Student: The target is 5' nucleotidase, deoxy (pyrimidine), cytosolic type C protein (NT5C), from bacteria: MKGLIYFSGRIKDLDKFMKLLYTMDKKIVAVDIDNTLVNVNGELEKRGYDINIYPHPDLTEKFWESLEGIKILYNAKPIISTIKTVNTFINFGAEVVIVTSRNIKLKKLTEDWIKRYHEGEPKIYFTKEKHQLDADIYVEDDPAQITKLITLGKTVVIPEWPYNQQFKDINNTIYYKI

The starting design is a 64-residue minibinder: MTEKEKIIAQIEKKMKRIIEIQASNDGMSEEEKEREIQRLKAEILELLDELAKVSTGLPSKLDQ

Computed backbone of the complex, before any changes:
């Protein structure tokens, strides 16, 4: 449909967003997978999980290796607002990599998901120590990761979820609506 | 020049103009600056939405 609005109702602080775009050329942007690029919360909610809790105590590393966990990750759909935001960064000269805290055992599933929805084969880093990539900009939903990254002076672009609202008044964060 | 490239160029020009207005003290009153900046911001938002429409589908340039 004509008139679909991706930015005019999704970016709360346009001044921050414009400043980010103005300096984007040749920046390295590290993009998270779960609940940033991939709507895992959507699949969890369909299955009766409380998506307002983070971290969720039942969603252990063992859970994500189970048949149920694998089906959730396989069936999850992309978050279109993240894709549009990342594409805008690329259009303004960013280099994009993917970084995930997923267990490396899920590498094949993760790569297959990316191939279904994205052209090319982006570099995917499997690490919980995301800051070690030394990217300029991170797109991330996880409050623990966000806290570490903002403390290190990195810019964090945040898909808005109920569990990550505490960073709205921080200088180096930029929120967008999913 | 592609449609995407034309839209990006317009956004960059308008962002640069906002920065110039904010840094300038040559002839514009505070009210004139504010009015022009708000007009440029509205135009940038429309262009960002246009860019999103012509960038259909998923990102094609996630680096390998």
């Amino acid at each position: 449909m004509k008139g679909l609005i991706y930015f005019s109702g999704r970016i709360k602080d346009l001044d921050k967003f414009m400043k980010l775009l103005y300096t984007m050329d040749k920046k390295i942007v590290a993009v998270d997978i779960d609940n940033t690029l991939v709507n895992v919360n959507g699949e969890l909610e369909k299955r009766g999980y409380d998506i307002n809790i983070y971290p969720h105590p039942d969603l252990t590393e063992k859970f994500w290796e189970s048949l149920e966990g694998i089906k959730i990750l396989y069936n999850a759909k992309p978050i279109i607002s993240t894709i549009k935001t990342v594409n805008t960064f690329i259009n303004f000269g960013a280099e994009v990599v993917i970084v995930t805290s997923r267990n490396i055992k899920l590498k094949k599933l993760t790569e297959d998901w990316i191939k279904r929805y994205h052209e090319g084969e982006p570099k995917i880093y499997f690490t919980k120590e995301k800051h070690q990539l030394d990217a300029d900009i991170y797109v991330e939903d996880d409050p623990a990761q966000i806290t570490k990254l903002i403390t290190l002076g990195k810019t964090v672009v945040i898909p808005e979820w109920p569990y990550n609202q505490q960073f709205k008044d921080i200088n180096n964060t930029i929120y967008y609506k999913i | 020049m592609t449609e995407k490239e034309k839209i990006i160029a317009q956004i960059e020009k308008k962002m640069k103009r906002i920065i110039e207005i904010q840094a300038s003290n040559d002839g514009m009153s505070e009210e004139e600056k504010e009015r022009e900046i708000q007009r440029l911001k509205a135009e940038i938002l429309e262009l960002l939405d246009e860019l999103a429409k012509v960038s259909t589908g998923l990102p094609s340039k996630l680096d390998q």

Where do they meet?

Tutor: All structures and outcomes here are computed, not measured. The site is mostly helical. The binder's first helix lies against target M18, L21, Y22, N91 and F92. Its second covers target F7, L14 and F17, with polar links to D15 and S8, and its tail loop reaches target I83 and H118.

Student: True or false: K4E would cost the binder some binding.

Tutor: True, binding is predicted to drop. In the first helix, K4 only grazes target N91, and E4 makes no lasting contact. The charge reversal may matter, but so faint a contact explains little.

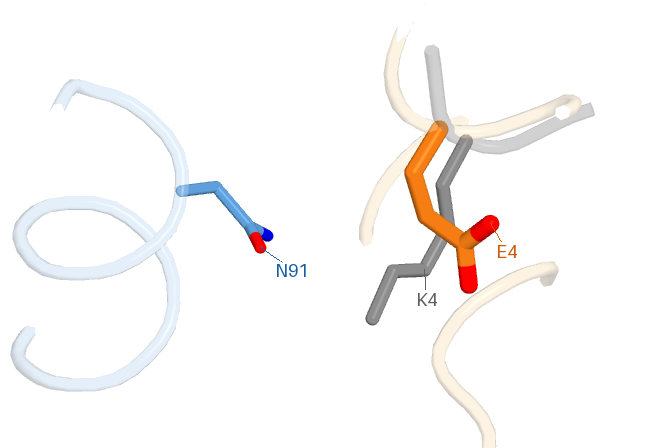
K4E beside target N91, with the old side chain gray, the new one orange and target residues blue. These views use one predicted model apiece and draw its polar contacts as dashes; the discussion ignores those that don't recur across predictions.

Student: How would binding shift with I11E?

Tutor: It is predicted to weaken sharply. Binder I11, in the first helix, rests against target F92, whereas the variant has no reliable pose. A charged carboxylate is probably a poor partner for that nonpolar ring.

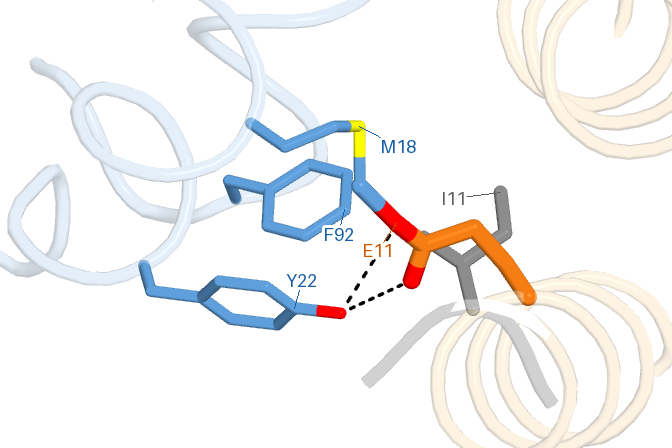
I11E with target M18, Y22 and F92.

Student: Is K4Y worth pursuing?

Tutor: No, its modelled binding is far worse. Lysine merely brushes target N91, yet with tyrosine the binder cannot be placed with confidence. The contacts don't account for so large a loss.

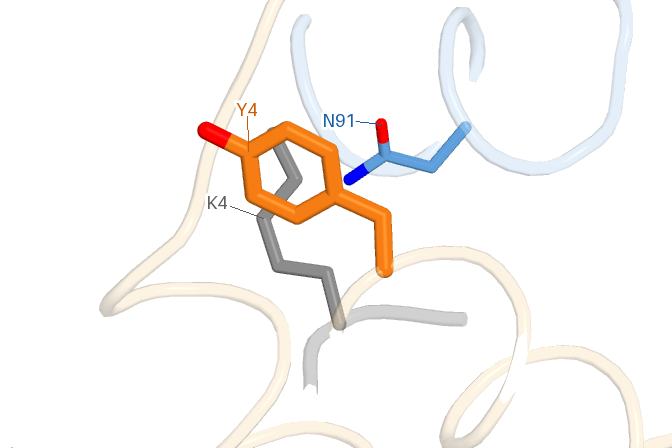
K4Y beside target N91.

Student: Does I19V tend to improve or spoil binding?

Tutor: Neither, by prediction, so the start remains the incumbent, our best so far. Shortening this first-helix side chain loses its packing against target Y22, while tail contacts rearrange. Either isoleucine contributes little here or the tail compensates.

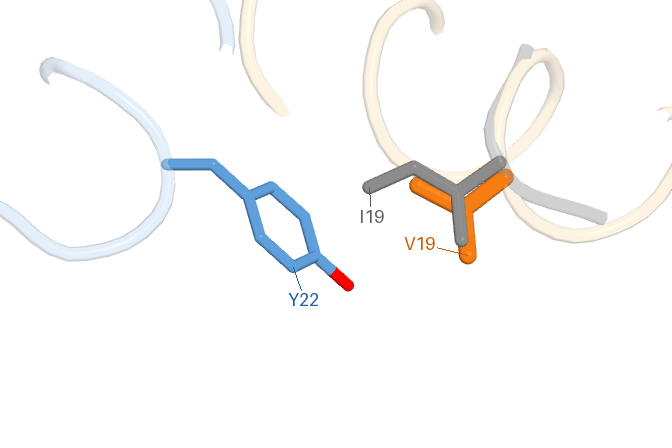
I19V beside target Y22.

Student: Would you expect L45Y to loosen the binder's hold?

Tutor: Yes, the predicted hold loosens. In the second helix, L45 sits against target F7 and L14. Tyrosine keeps both, adds target S8 and hydrogen-bonds to the backbone of target I11, while binder P59 leaves target H118. Accommodating the larger ring may cost more than its new contacts repay.

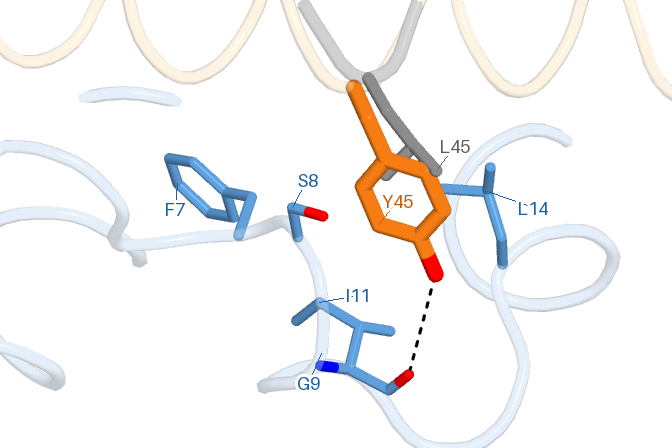
L45Y with target F7, S8, G9, I11 and L14.

Student: True or false: L48A would cost some binding.

Tutor: True, and the computed loss is large. From the second helix, L48 meets target F7 and F17; with alanine, no dependable pose emerges. A methyl group is probably too small to fill the space beside those rings.

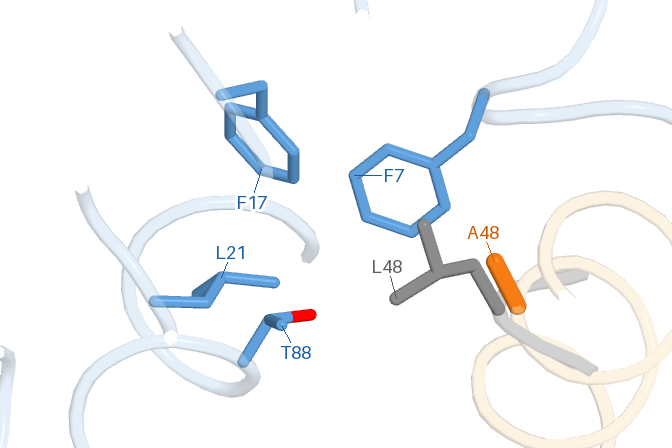
L48A laid onto the earlier design's pose, with target F7, F17, L21 and T88.

Student: How would binding shift with I8V+G57S+Q64F?

Tutor: It is predicted to strengthen greatly, and this becomes the incumbent. In the first helix, V8 retains isoleucine's contacts with target N91 and F92. In the tail, G57 grazes target N87, while S57 also brushes I83, Y117, H118 and E119. Neither Q64 nor F64 settles against the target.

Elsewhere, the backbone of binder L58 gains a hydrogen bond to target H118. Binder D49 trades a bond to target Y6's backbone for packing against S8, and binder L48 loses target F7. A better seated tail is plausible, but this step cannot credit any one mutation.

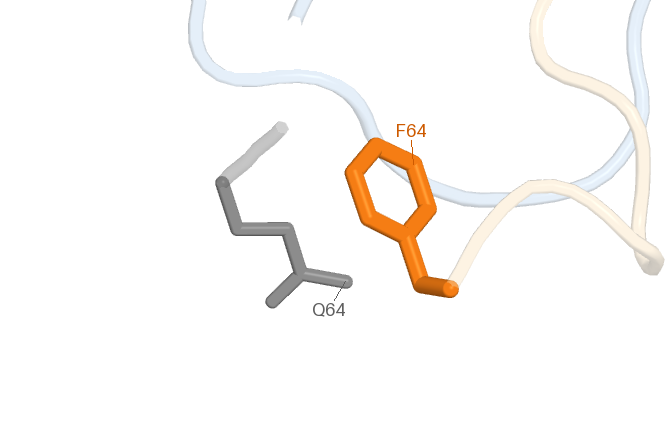
Q64F, with the old binder laid onto the new pose and no target residue near enough to draw.

Student: Is L58F worth pursuing on that incumbent?

Tutor: Not for predicted binding, which is about unchanged. Binder L58 nestles among target L37, I83, V86 and H118. Phenylalanine keeps only V86, loses the backbone hydrogen bond, and the pose moves. The contacts don't explain why this is tolerated.

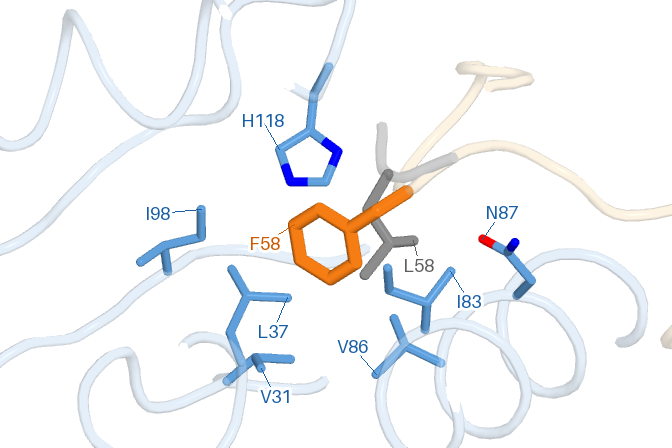
L58F with target residues including L37, I83, V86 and H118.

Student: Does E12R tend to improve or spoil binding?

Tutor: It seems to do neither in the predictions, so E12 stays. Both side chains lean on target F92 from the first helix, and arginine adds a hydrogen bond to its backbone. Packing lost at binder I18, K41 and D49 may offset that.

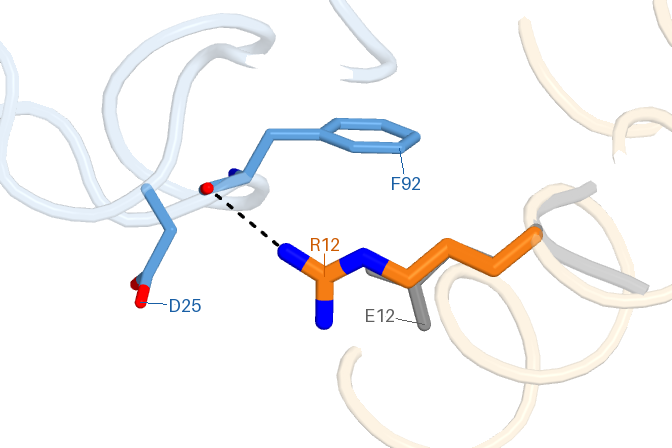
E12R with target D25 and F92.

Student: Would you expect I11F+L51H+P59T to loosen the hold?

Tutor: Yes, the modelled hold loosens severely. Binder F11 reaches beyond target F92 to M18, L21 and Y22, but the pose shifts, and binder V8, E12 and M15 lose contacts as K4, L45 and L48 gain some. In the second helix, H51 gives up leucine's packing against target N91; in the tail, T59 loses proline's light touch on target E119. The ring at 11 may displace its neighbours, though any of these mutations could be responsible.

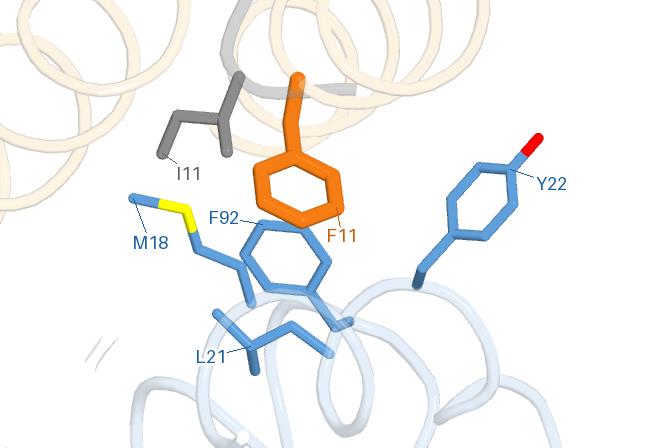
I11F with target M18, L21, Y22 and F92.

Student: True or false: I18V+S55G+L58F would cost some binding.

Tutor: True, predicted binding falls. In the first helix, V18 meets target M18 as isoleucine does. In the tail, F58 keeps target V86 and H118 but loses L37, I83 and the backbone bond. Glycine removes S55's packing against target N87 and its hydrogen bond to N91. Since L58F alone is neutral, a more flexible, less anchored loop is a reasonable suspect, but S55G is not isolated.

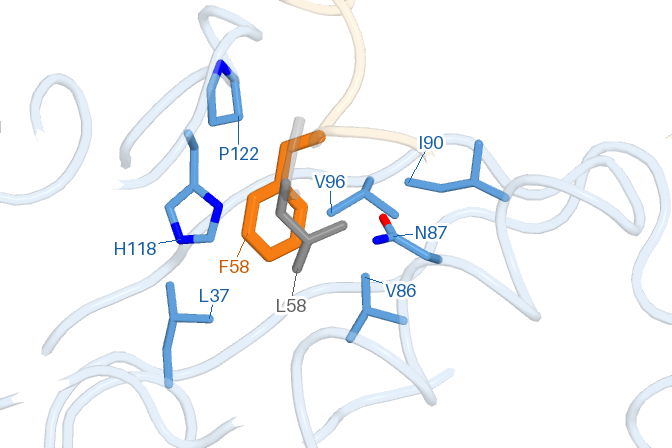
L58F with target residues including L37, V86, I90 and H118.

Student: How would binding shift with K41R?

Tutor: It is expected to weaken. In the second helix, K41 forms a salt bridge with target D15 while lying along L14 and M18. Arginine keeps only the bridge, and binder L58 loses its hydrogen bond to target H118. Lysine's hydrocarbon stem apparently matters alongside its charge.

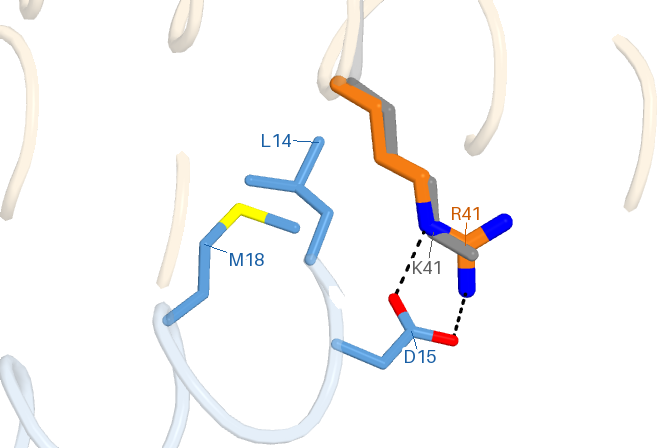
K41R with target L14, D15 and M18.

Student: Is L48Y+L51D+L58T worth pursuing?

Tutor: No, it is predicted to bind far worse, with no trustworthy pose. In the incumbent, L48 meets target F17, L51 meets target N91, and L58 occupies the patch around target V86. Making all three more polar probably undermines their packing, but their shares of the loss cannot be separated.

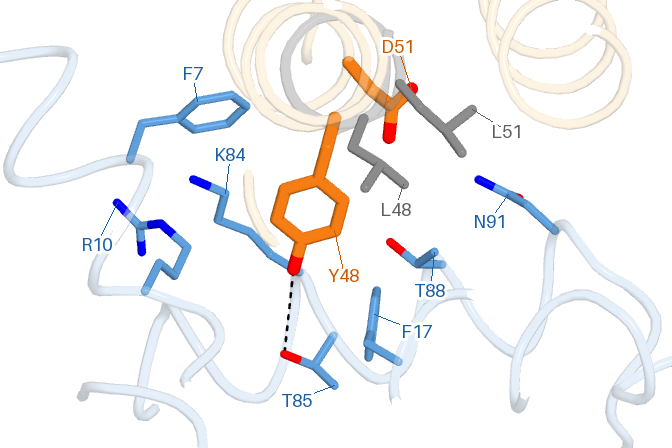
L48Y and L51D with target residues including F7, F17, T88 and N91.

Student: Does I19W tend to improve or spoil binding?

Tutor: It improves predicted binding and joins the incumbent. Where isoleucine reaches only target Y22, tryptophan spans target M18, K19 and Y22. Binder K16 picks up target Y22 and binder L48 regains F7, although binder M15 and K41 lose some packing. With valine neutral earlier, the benefit plausibly comes from a broad ring covering surface that neither smaller residue reaches.

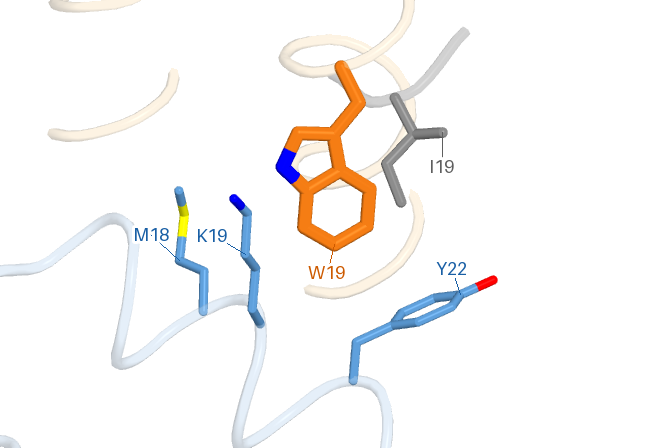
I19W with target M18, K19 and Y22.

Student: Would you expect L58F to loosen the hold with W19 in place?

Tutor: No, the computed hold is about the same, so leucine stays. Here L58 touches target V86 and H118; F58 adds target L37 and I83, plus a backbone hydrogen bond to H118. Extra contacts need not bring an advantage.

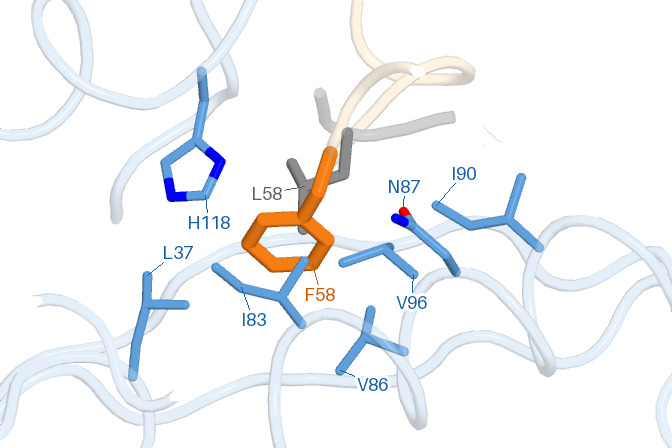
L58F with target residues including L37, I83, V86 and H118.

Student: Which design comes out best overall?

Tutor: The one carrying I8V+I19W+G57S+Q64F, with a confident modelled interface and far better predicted binding than the start: MTEKEKIVAQIEKKMKRIWEIQASNDGMSEEEKEREIQRLKAEILELLDELAKVSTSLPSKLDF

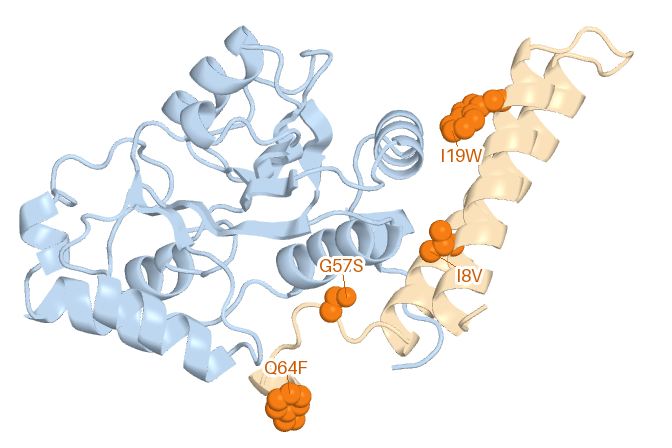
The final complex, with the target pale blue, the binder pale orange and side chains that differ from the start as orange spheres.

Student: What does this target want from a binder?

Tutor: The predictions favor hydrophobic side chains that fit. On the binder's first helix, that means isoleucine at 11 against target F92 and tryptophan at 19 across target M18, K19 and Y22. On the second, they favor leucines at 45 and 48 over target L14, F7 and F17, and lysine at 41 for both packing and pairing with target D15. Binder position 12 tolerates glutamate or arginine, and 58 leucine or phenylalanine. Binder V8, S57 and F64 are supported only as a set, and the case for keeping L51 and S55 also rests on combined mutations.

The predictions argue against glutamate at binder position 11, alanine at 48, tyrosine at 45, arginine at 41, and glutamate or tyrosine at 4.